Nanobody design against an HD domain-containing protein

The surface covered by the nanobody was a helical face of an HD domain-containing protein from Chloroflexota, together with neighboring strand and loop residues. Nonpolar side chains lay there alongside acidic and basic ones. All the complexes were computer models, and the binding outcomes were predicted from them, not measured.

Target sequence: MLNETANKQPSDGSEANQNNQTRANASVTLNGYRLVTVDDLKRDPEVTAILQATNATMKQLGYTEHGQRHAGLVGNIAQNVLEHLGYDQRTYQLANIAGYLHDIGNVIHRQNHALSGALMAWEILKRMNMAPQECVLVMNAIGNHEEERGTATNAVSAAVIIADKADVHRSRVQNPRMEDFDIHDRVNYAAKRSFVRVRPEEKIIALELEIDTYYAAVIEYFEIFLSRMTMMRQACEFLGCKYQLIINDTQFA

Starting nanobody sequence: QVKLQQSGGGLVQPGGSLRLSCAASESIEGKNLMGWYRQAPGNQRELVATIDNYGTTYYADSVKGRFTISRDNAKNTVYLQMNNLEPGDTAVYYCNLLVAVGDDENERYWGQGTQVTVSS

Structure prediction before any mutation:
């Protein structure tokens, strides 16, 4: 049963408390702001240029893929997590936007990319005429997604963390020579499937991985993704859910 | 700089039990993975067991069901309870600590090693 009252965030009811003589205040769009969508970002040449340059920079530095595939996947997973948990449509659309933009700061430098990316997202979304309160929510989610200092501060922030930390897959390997694989290359290459499953009635968010043990032992996933697993668990708990980690049909957390 | 001080070990008959301990010089309540590796003469060092800061454990197939890893964060100590020991378990056992220090960056520390000998 869809029930808007179960997960409705408190709103500033100021728009609703306006009397009928001031109905112009009921429409944010008509007051000069646009309902920006992730599709608007995907069509924007500035965002496209940034994401392509981001991936080229990360590839040059020997990191995994950080381009449009990763950005799109993180956005979609973040949206799907909140949607399945019963959040309203605009909230999970903003999670998609935040997920799509989350890594753009890497075009400047990997260090502090969450903070620089948050400021870049503010400028991009403001240029697109997004409402300030929505820009701030996206900016906050991006700024708090990094493993060292980030923590979930709201539902959008939590969803971006879960989605970002779930992306382990062979498509992320940018090293063309298998004989030159390091442990990160081997673990990502071994990951044939990575899937985030939400079971809202049980309040469970599960990361389901299929690891080809010919390329990497299951323990190697734990060894290189230690911080990532911790952040996912904490973000799931923020959303009122239990975190599960399932690798090759065996539950480890 | 984290130091790992190991204790326990020794000589035991087949079927016997031993408990290994590893105390860290700093708190182990943060983002870390602690565990045990072993190396028999002429062999490469191999994984035995690990435990993360949330209690998630992993065991090598050769020790599953016989060995139990645990941690006491208040004492900054990890333990390996080894039951039903076999001569093939004879090795130097090394405590290992892996600490997250950045995005997908870790630092690894080793204990000094503890001899375990299983012989009749």

Residues were numbered sequentially along each chain, not by an antibody scheme. Each step introduced mutations into the template, the best design up to that point.

With Lys31Leu in step 1, the binder was predicted to bind worse, and the template stayed. The CDR1 lysine had hydrogen-bonded to the backbone of target Glu147 and rested against target Ser227 and Thr230. Leucine could not donate that bond, a plausible cause, although the variant had no reliable pose to inspect.

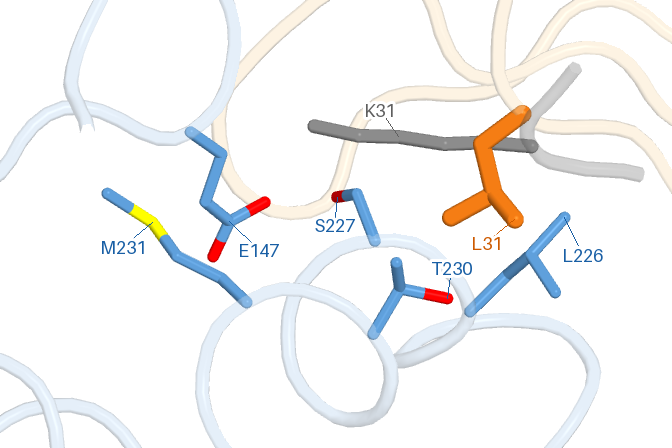
Lys31Leu near target Glu147, Ser227 and Thr230, with the old side chain gray, the new one orange and target residues blue. Here and below, any dashes link polar atoms that lie close in one sampled model; the discussion ignores those that don't recur across predictions.

Swapped into the template in step 2, Gly102Phe+Asp103Ser+Asp104Ser severely impaired predicted binding and was dropped. In CDR3, Gly102 had grazed the target, and both aspartates had sat near like charges, but Asp104 had also formed a salt bridge with target Arg228. Losing that bridge, or replacing a flexible glycine with a bulky ring, may have outweighed any relief of repulsion. No dependable pose emerged.

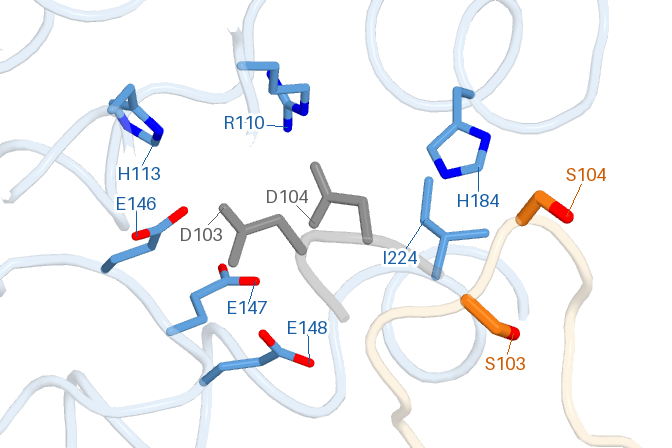
Asp103Ser and Asp104Ser, overlaid on the earlier pose, near target Arg110, Glu146 and Glu147.

Step 3 gave Tyr54His+Leu98Phe+Ala100Ile, predicted to be far looser than the template, which was kept. Binder Tyr54 had lain against target Thr230 and Arg233, Leu98 had met target Glu223, and Ala100 had skimmed target Leu226 and Ser227. The larger CDR3 side chains might have crowded the helix, but the pose was uncertain and no single mutation could be blamed.

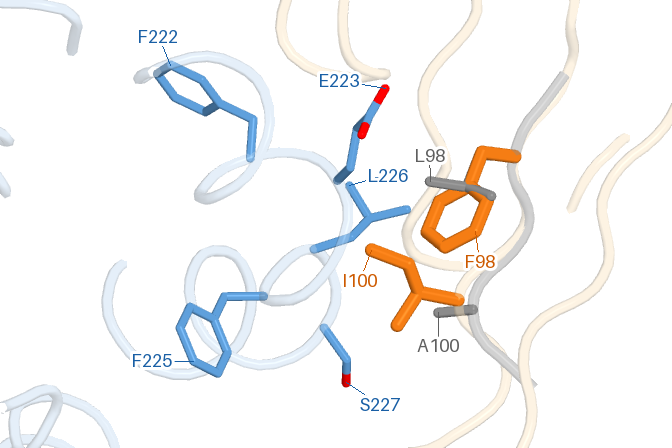
Leu98Phe and Ala100Ile, superimposed on the earlier pose, beside target Glu223, Leu226 and Ser227.

With the template as the baseline, Arg108Tyr in step 4 sharply lowered predicted affinity and was rejected. The CDR3 arginine had formed a salt bridge with target Glu223, which a neutral tyrosine could not reproduce. The variant could not be placed with confidence, and because this mutation came alone, it suggested that the charge pair helped anchor the binder.

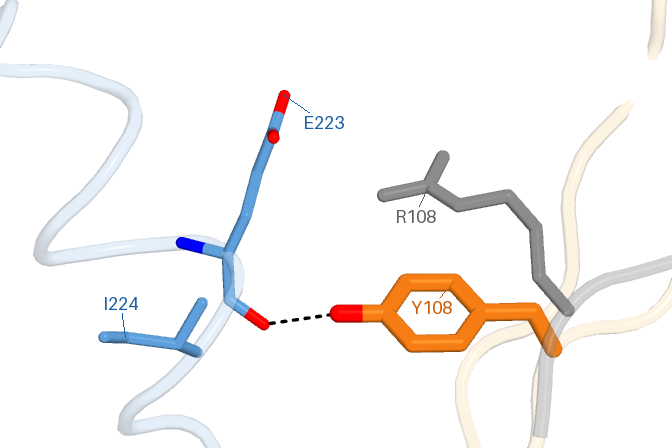
Arg108Tyr beside target Glu223 and Ile224.

With Tyr54Trp+Tyr58Leu+Gly102Ser in step 5, the binder was predicted to bind better and became the template. In CDR2, tryptophan kept the contacts with target Thr230 and Arg233 while offering a broader ring. Leu58 held on to target Val218 and Ile219 and exchanged target Phe222 for Phe252, all nonpolar partners suited to leucine. Binder Ser102 only brushed target Ser227. Better CDR2 packing was a reasonable inference, though the credit could not be divided.

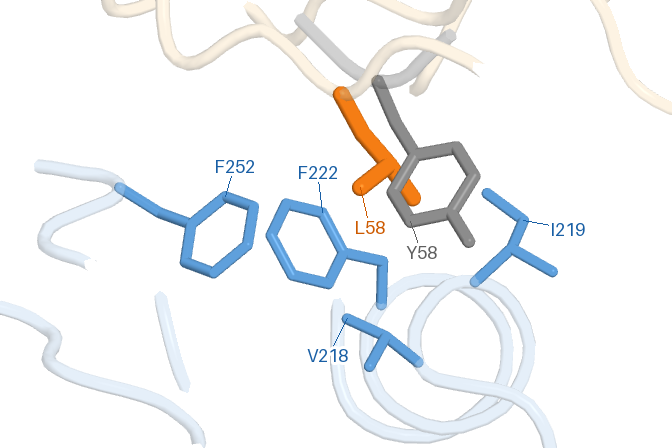
Tyr58Leu among target Val218, Ile219, Phe222 and Phe252.

Introduced in step 6, Asp103Glu+Asn106Arg boosted predicted binding and was carried forward. In the template's model, Asp103 had bonded to target Lys165 and Ser227. The longer glutamate instead paired with target Arg110 and touched target Glu147, despite the like charges nearby. Binder Arg106 gave up asparagine's hydrogen bond to the target Glu223 backbone and leaned on target Ile224. Greater reach may have helped at either position.

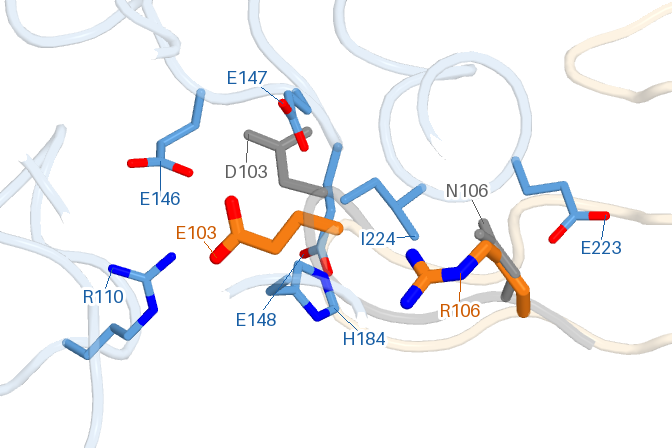
Asp103Glu and Asn106Arg near target Arg110, Glu147, Glu223 and Ile224.

Step 7 produced Leu33Val+Asp52Glu+Arg106Tyr, expected to be much looser than the template, and it was discarded. Binder Leu33 and Asp52 had made only glancing contacts, both including target Leu226, while Arg106 had rested on target Ile224. Glutamate kept a charge near a nonpolar residue, and tyrosine removed a positive one near acidic ones. Without a trustworthy pose, the cause remained open.

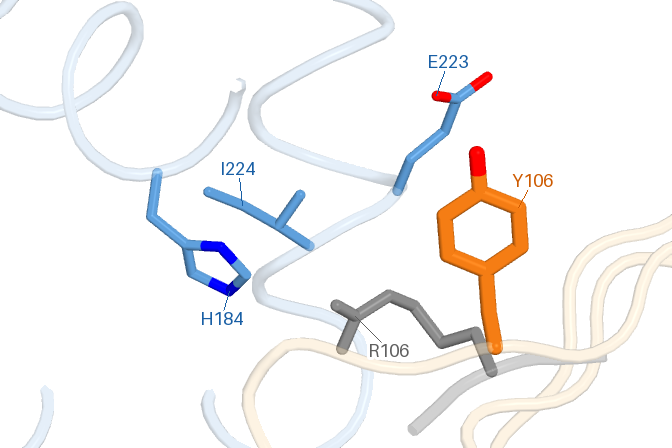
Arg106Tyr, laid onto the earlier pose, near target His184, Glu223 and Ile224.

Against the same template, Leu98Val+Ala100Val+Glu103Ala in step 8 greatly lowered computed affinity and was not kept. The shorter Val98 lost steady contact with target Glu223, whereas Val100 touched target Leu226 as alanine had. Ala103 made a backbone hydrogen bond to target Glu148 but forfeited the salt bridge with target Arg110. The shortened side chains at 98 and 103 seemed the likelier causes.

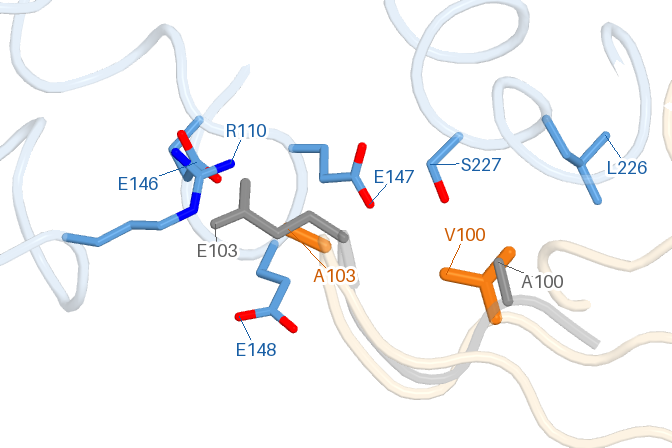
Glu103Ala and Ala100Val near target Arg110, Glu148 and Leu226.

As for Thr56Leu+Leu58Tyr in step 9, the binder ended up with worse predicted binding, so the template stood. Leu56 met target Phe222 and Phe252 just as threonine had. Tyr58 kept leucine's partners and added target Phe222, and binder Leu33 regained contact with target Glu223. These contacts did not explain the loss, a reminder that touching more residues need not mean fitting better.

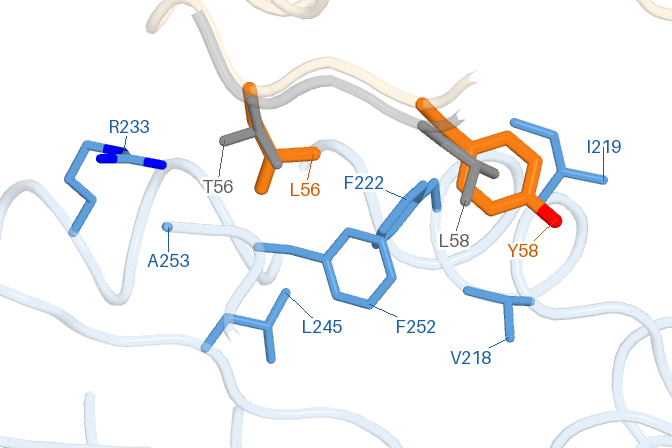
Thr56Leu and Leu58Tyr against target Val218, Ile219, Phe222 and Phe252.

Placed in the template in step 10, Lys31Ile+Trp54Tyr impaired predicted binding and was set aside. Ile31 packed along target Leu226, Ser227 and Thr230 but lacked lysine's hydrogen bond to target Glu147. Tyr54 retained target Thr230 and Arg233 and hydrogen-bonded to target Gln234, yet lost tryptophan's contact with target Glu237. The result agreed with steps 1 and 5 without separating the two mutations.

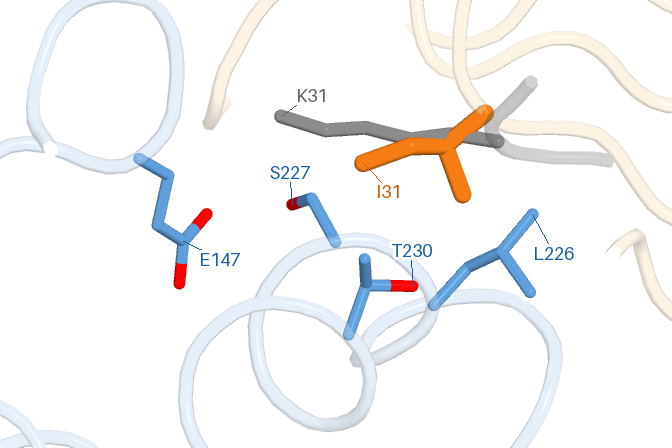
Lys31Ile beside target Glu147, Leu226, Ser227 and Thr230.

Step 11 yielded Asp52Ile, predicted to be tighter than the template, which it replaced. The CDR2 aspartate had hardly reached target Leu226, whereas isoleucine nestled against both Leu226 and Phe222. Binder Leu33 also gained packing on target Phe222 and Glu223, and binder Thr56 a hydrogen bond to the target Phe252 backbone. Covering a nonpolar patch with hydrocarbon, instead of a charge that is costly to strip of water, probably explained the gain.

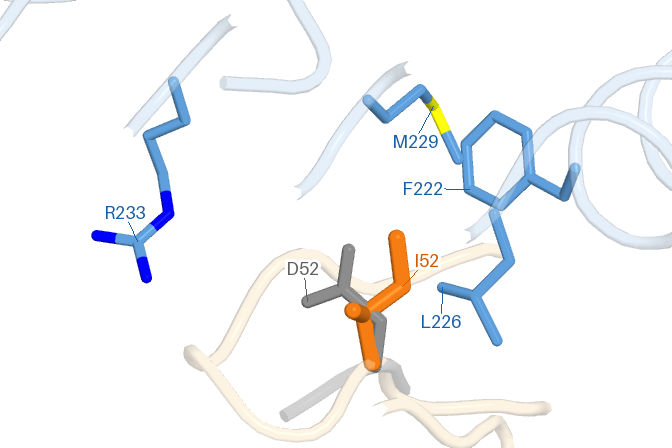
Asp52Ile next to target Phe222 and Leu226.

Relative to this template, Leu58Gly+Asp104Gln+Arg108Glu in step 12 steeply lowered predicted affinity and was abandoned. Glycine removed the side chain that had covered target Val218, Ile219, Phe222 and Phe252. Glutamine could not maintain a salt bridge with target Arg110, and Glu108 put a negative charge where arginine had paired with target Glu223. Any of these could have hurt, and the model found no convincing pose.

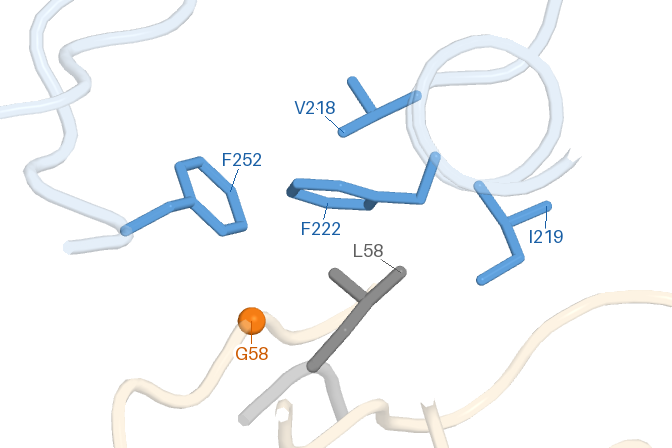
Leu58Gly beside target Val218, Ile219, Phe222 and Phe252.

With Thr56Ile+Ala100Asp+Val101Leu in step 13, the binder was predicted to bind better, and this became the template. Ile56 surrendered threonine's hydrogen bond but extended its packing from target Phe222 and Phe252 to Ala253. Asp100 traded contact with target Leu226 for a hydrogen bond to the target Ser227 backbone, and Leu101 just reached target Glu148. Elsewhere, binder Asp104 switched from target Arg110 to Tyr63, and binder Arg106 bonded to the target Glu223 backbone. The nonpolar fit of Ile56 was an attractive explanation, but it was not tested alone.

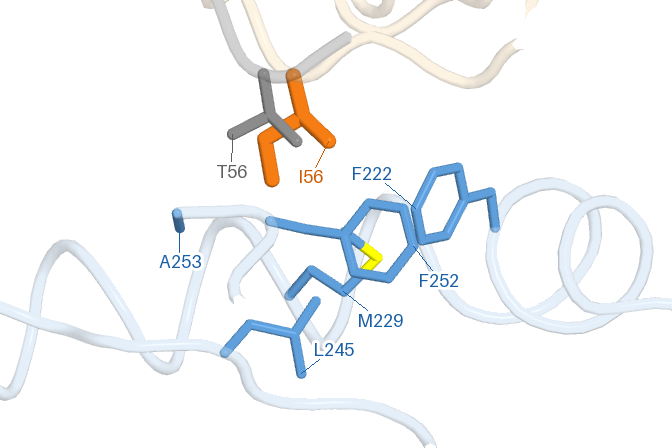
Thr56Ile against target Phe222, Phe252 and Ala253.

Swapped in at step 14, Asp100Asn+Leu101Gly+Asp104Thr left predicted binding about the same, and the template was retained. The hydrogen bonds from binder positions 100 and 104 disappeared, as did those from binder Arg106 to the target backbone. Gly101, however, made backbone-to-backbone bonds with target Leu226 and Ser227. This flexible loop had apparently exchanged one set of polar contacts for another.

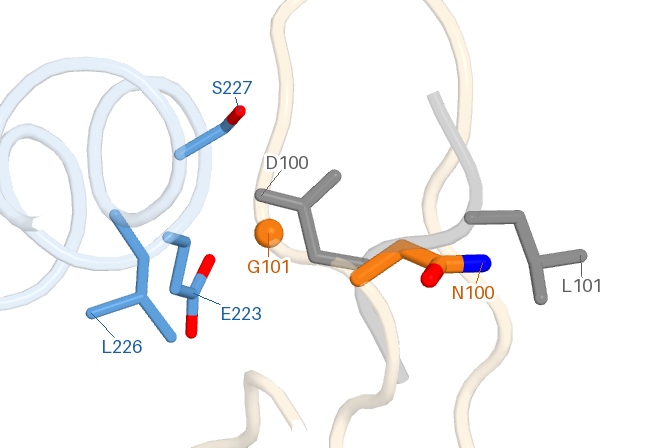
Asp100Asn and Leu101Gly near target Glu223, Leu226 and Ser227.

Step 15 gave Leu58Phe, predicted to be looser than the template, so leucine stayed. Phenylalanine still touched target Val218, Ile219 and Phe252 but lost Phe222. Since both side chains were hydrophobic, shape was the likely difference. Together with the tyrosine results in steps 5 and 9, this suggested that a branched aliphatic group fitted here better than a flat ring.

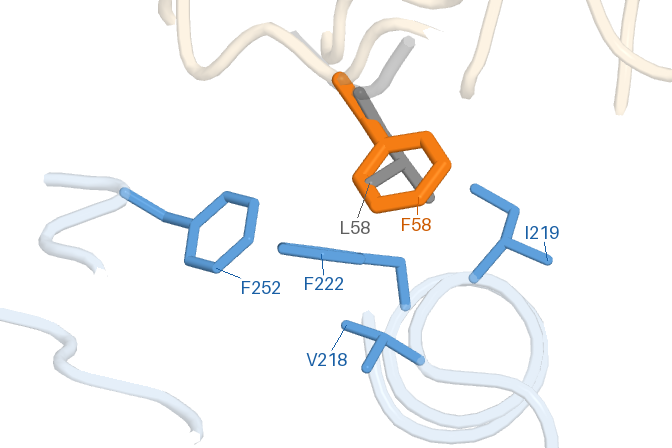
Leu58Phe among target Val218, Ile219, Phe222 and Phe252.

Compared with the template, Lys31Tyr+Leu101Phe+Ser102Asn in step 16 lowered predicted affinity by a wide margin and was rejected. Tyr31 preserved lysine's packing but lost the hydrogen bond it had by then made to target Ser227. Phe101 remained at the fringe, Asn102 gained a hydrogen bond to target Glu148, and binder Thr50 lost contact with target Ile219. Replacing lysine again coincided with a loss, though the contacts hardly accounted for its size.

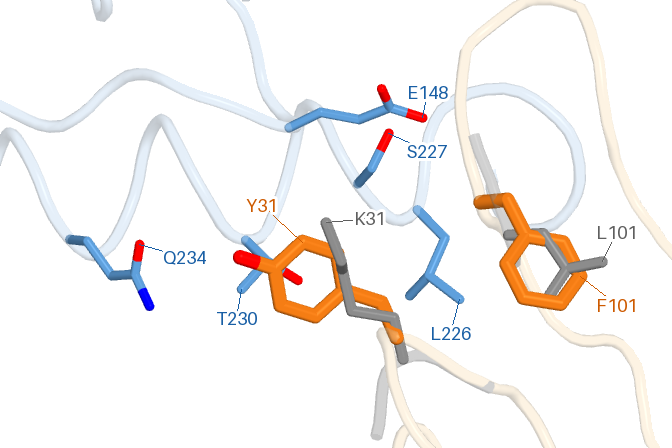
Lys31Tyr and Leu101Phe near target Glu148, Leu226, Ser227 and Thr230.

With Ser102Asp in step 17, the binder was predicted to bind about as well as before, and the template was unchanged. Serine had grazed target Glu148, and aspartate sat more closely against it. The added contact may have been offset by the pairing of two acids, or may simply have mattered little.

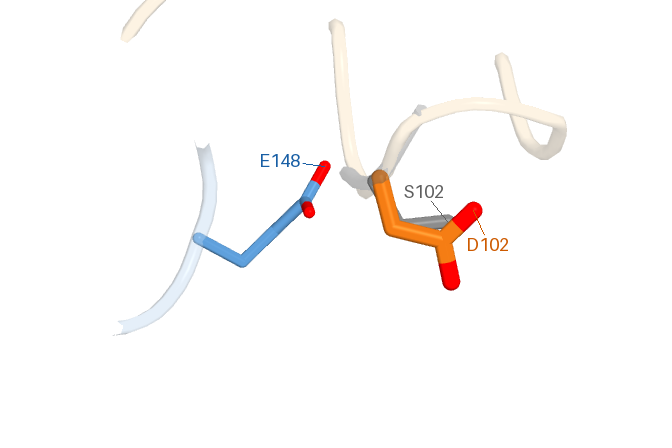
Ser102Asp beside target Glu148.

The best design overall was the template from step 13, with a confidently modeled interface and far better predicted binding than the start. It carried Asp52Ile+Tyr54Trp+Thr56Ile+Tyr58Leu in CDR2 and Ala100Asp+Val101Leu+Gly102Ser+Asp103Glu+Asn106Arg in CDR3.

Final nanobody sequence: QVKLQQSGGGLVQPGGSLRLSCAASESIEGKNLMGWYRQAPGNQRELVATIINWGITLYADSVKGRFTISRDNAKNTVYLQMNNLEPGDTAVYYCNLLVDLSEDERERYWGQGTQVTVSS

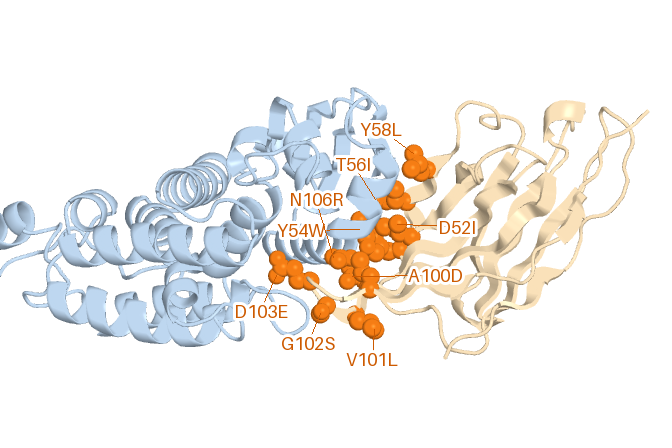
The whole final complex, with the target pale blue, the binder pale orange and side chains that differ from the start as orange spheres.

The predictions favored branched aliphatic side chains over the nonpolar patch formed by target Val218, Ile219, Phe222, Leu226 and Phe252. Binder Ile52 and Leu58 had support from single mutations, and Ile56 from a combination. The favored designs also laid binder Trp54 across target Met229, Thr230, Arg233 and Tyr243.

Around that core, the predictions favored binder Arg108 paired with target Glu223, which binder Tyr37 and Leu98 also contacted, and Lys31 as a long hydrogen-bond donor near target Ser227. With less certainty, they favored binder Glu103 reaching target Arg110 and Arg228, and Arg106 along target Ile224. Binder positions 100 to 102 and 104 tolerated some small or polar replacements. The changes to avoid, by these predictions, were an acid at binder position 52, a ring at 58, a nonpolar or aromatic residue at 31, and loss of the positive charge at 108.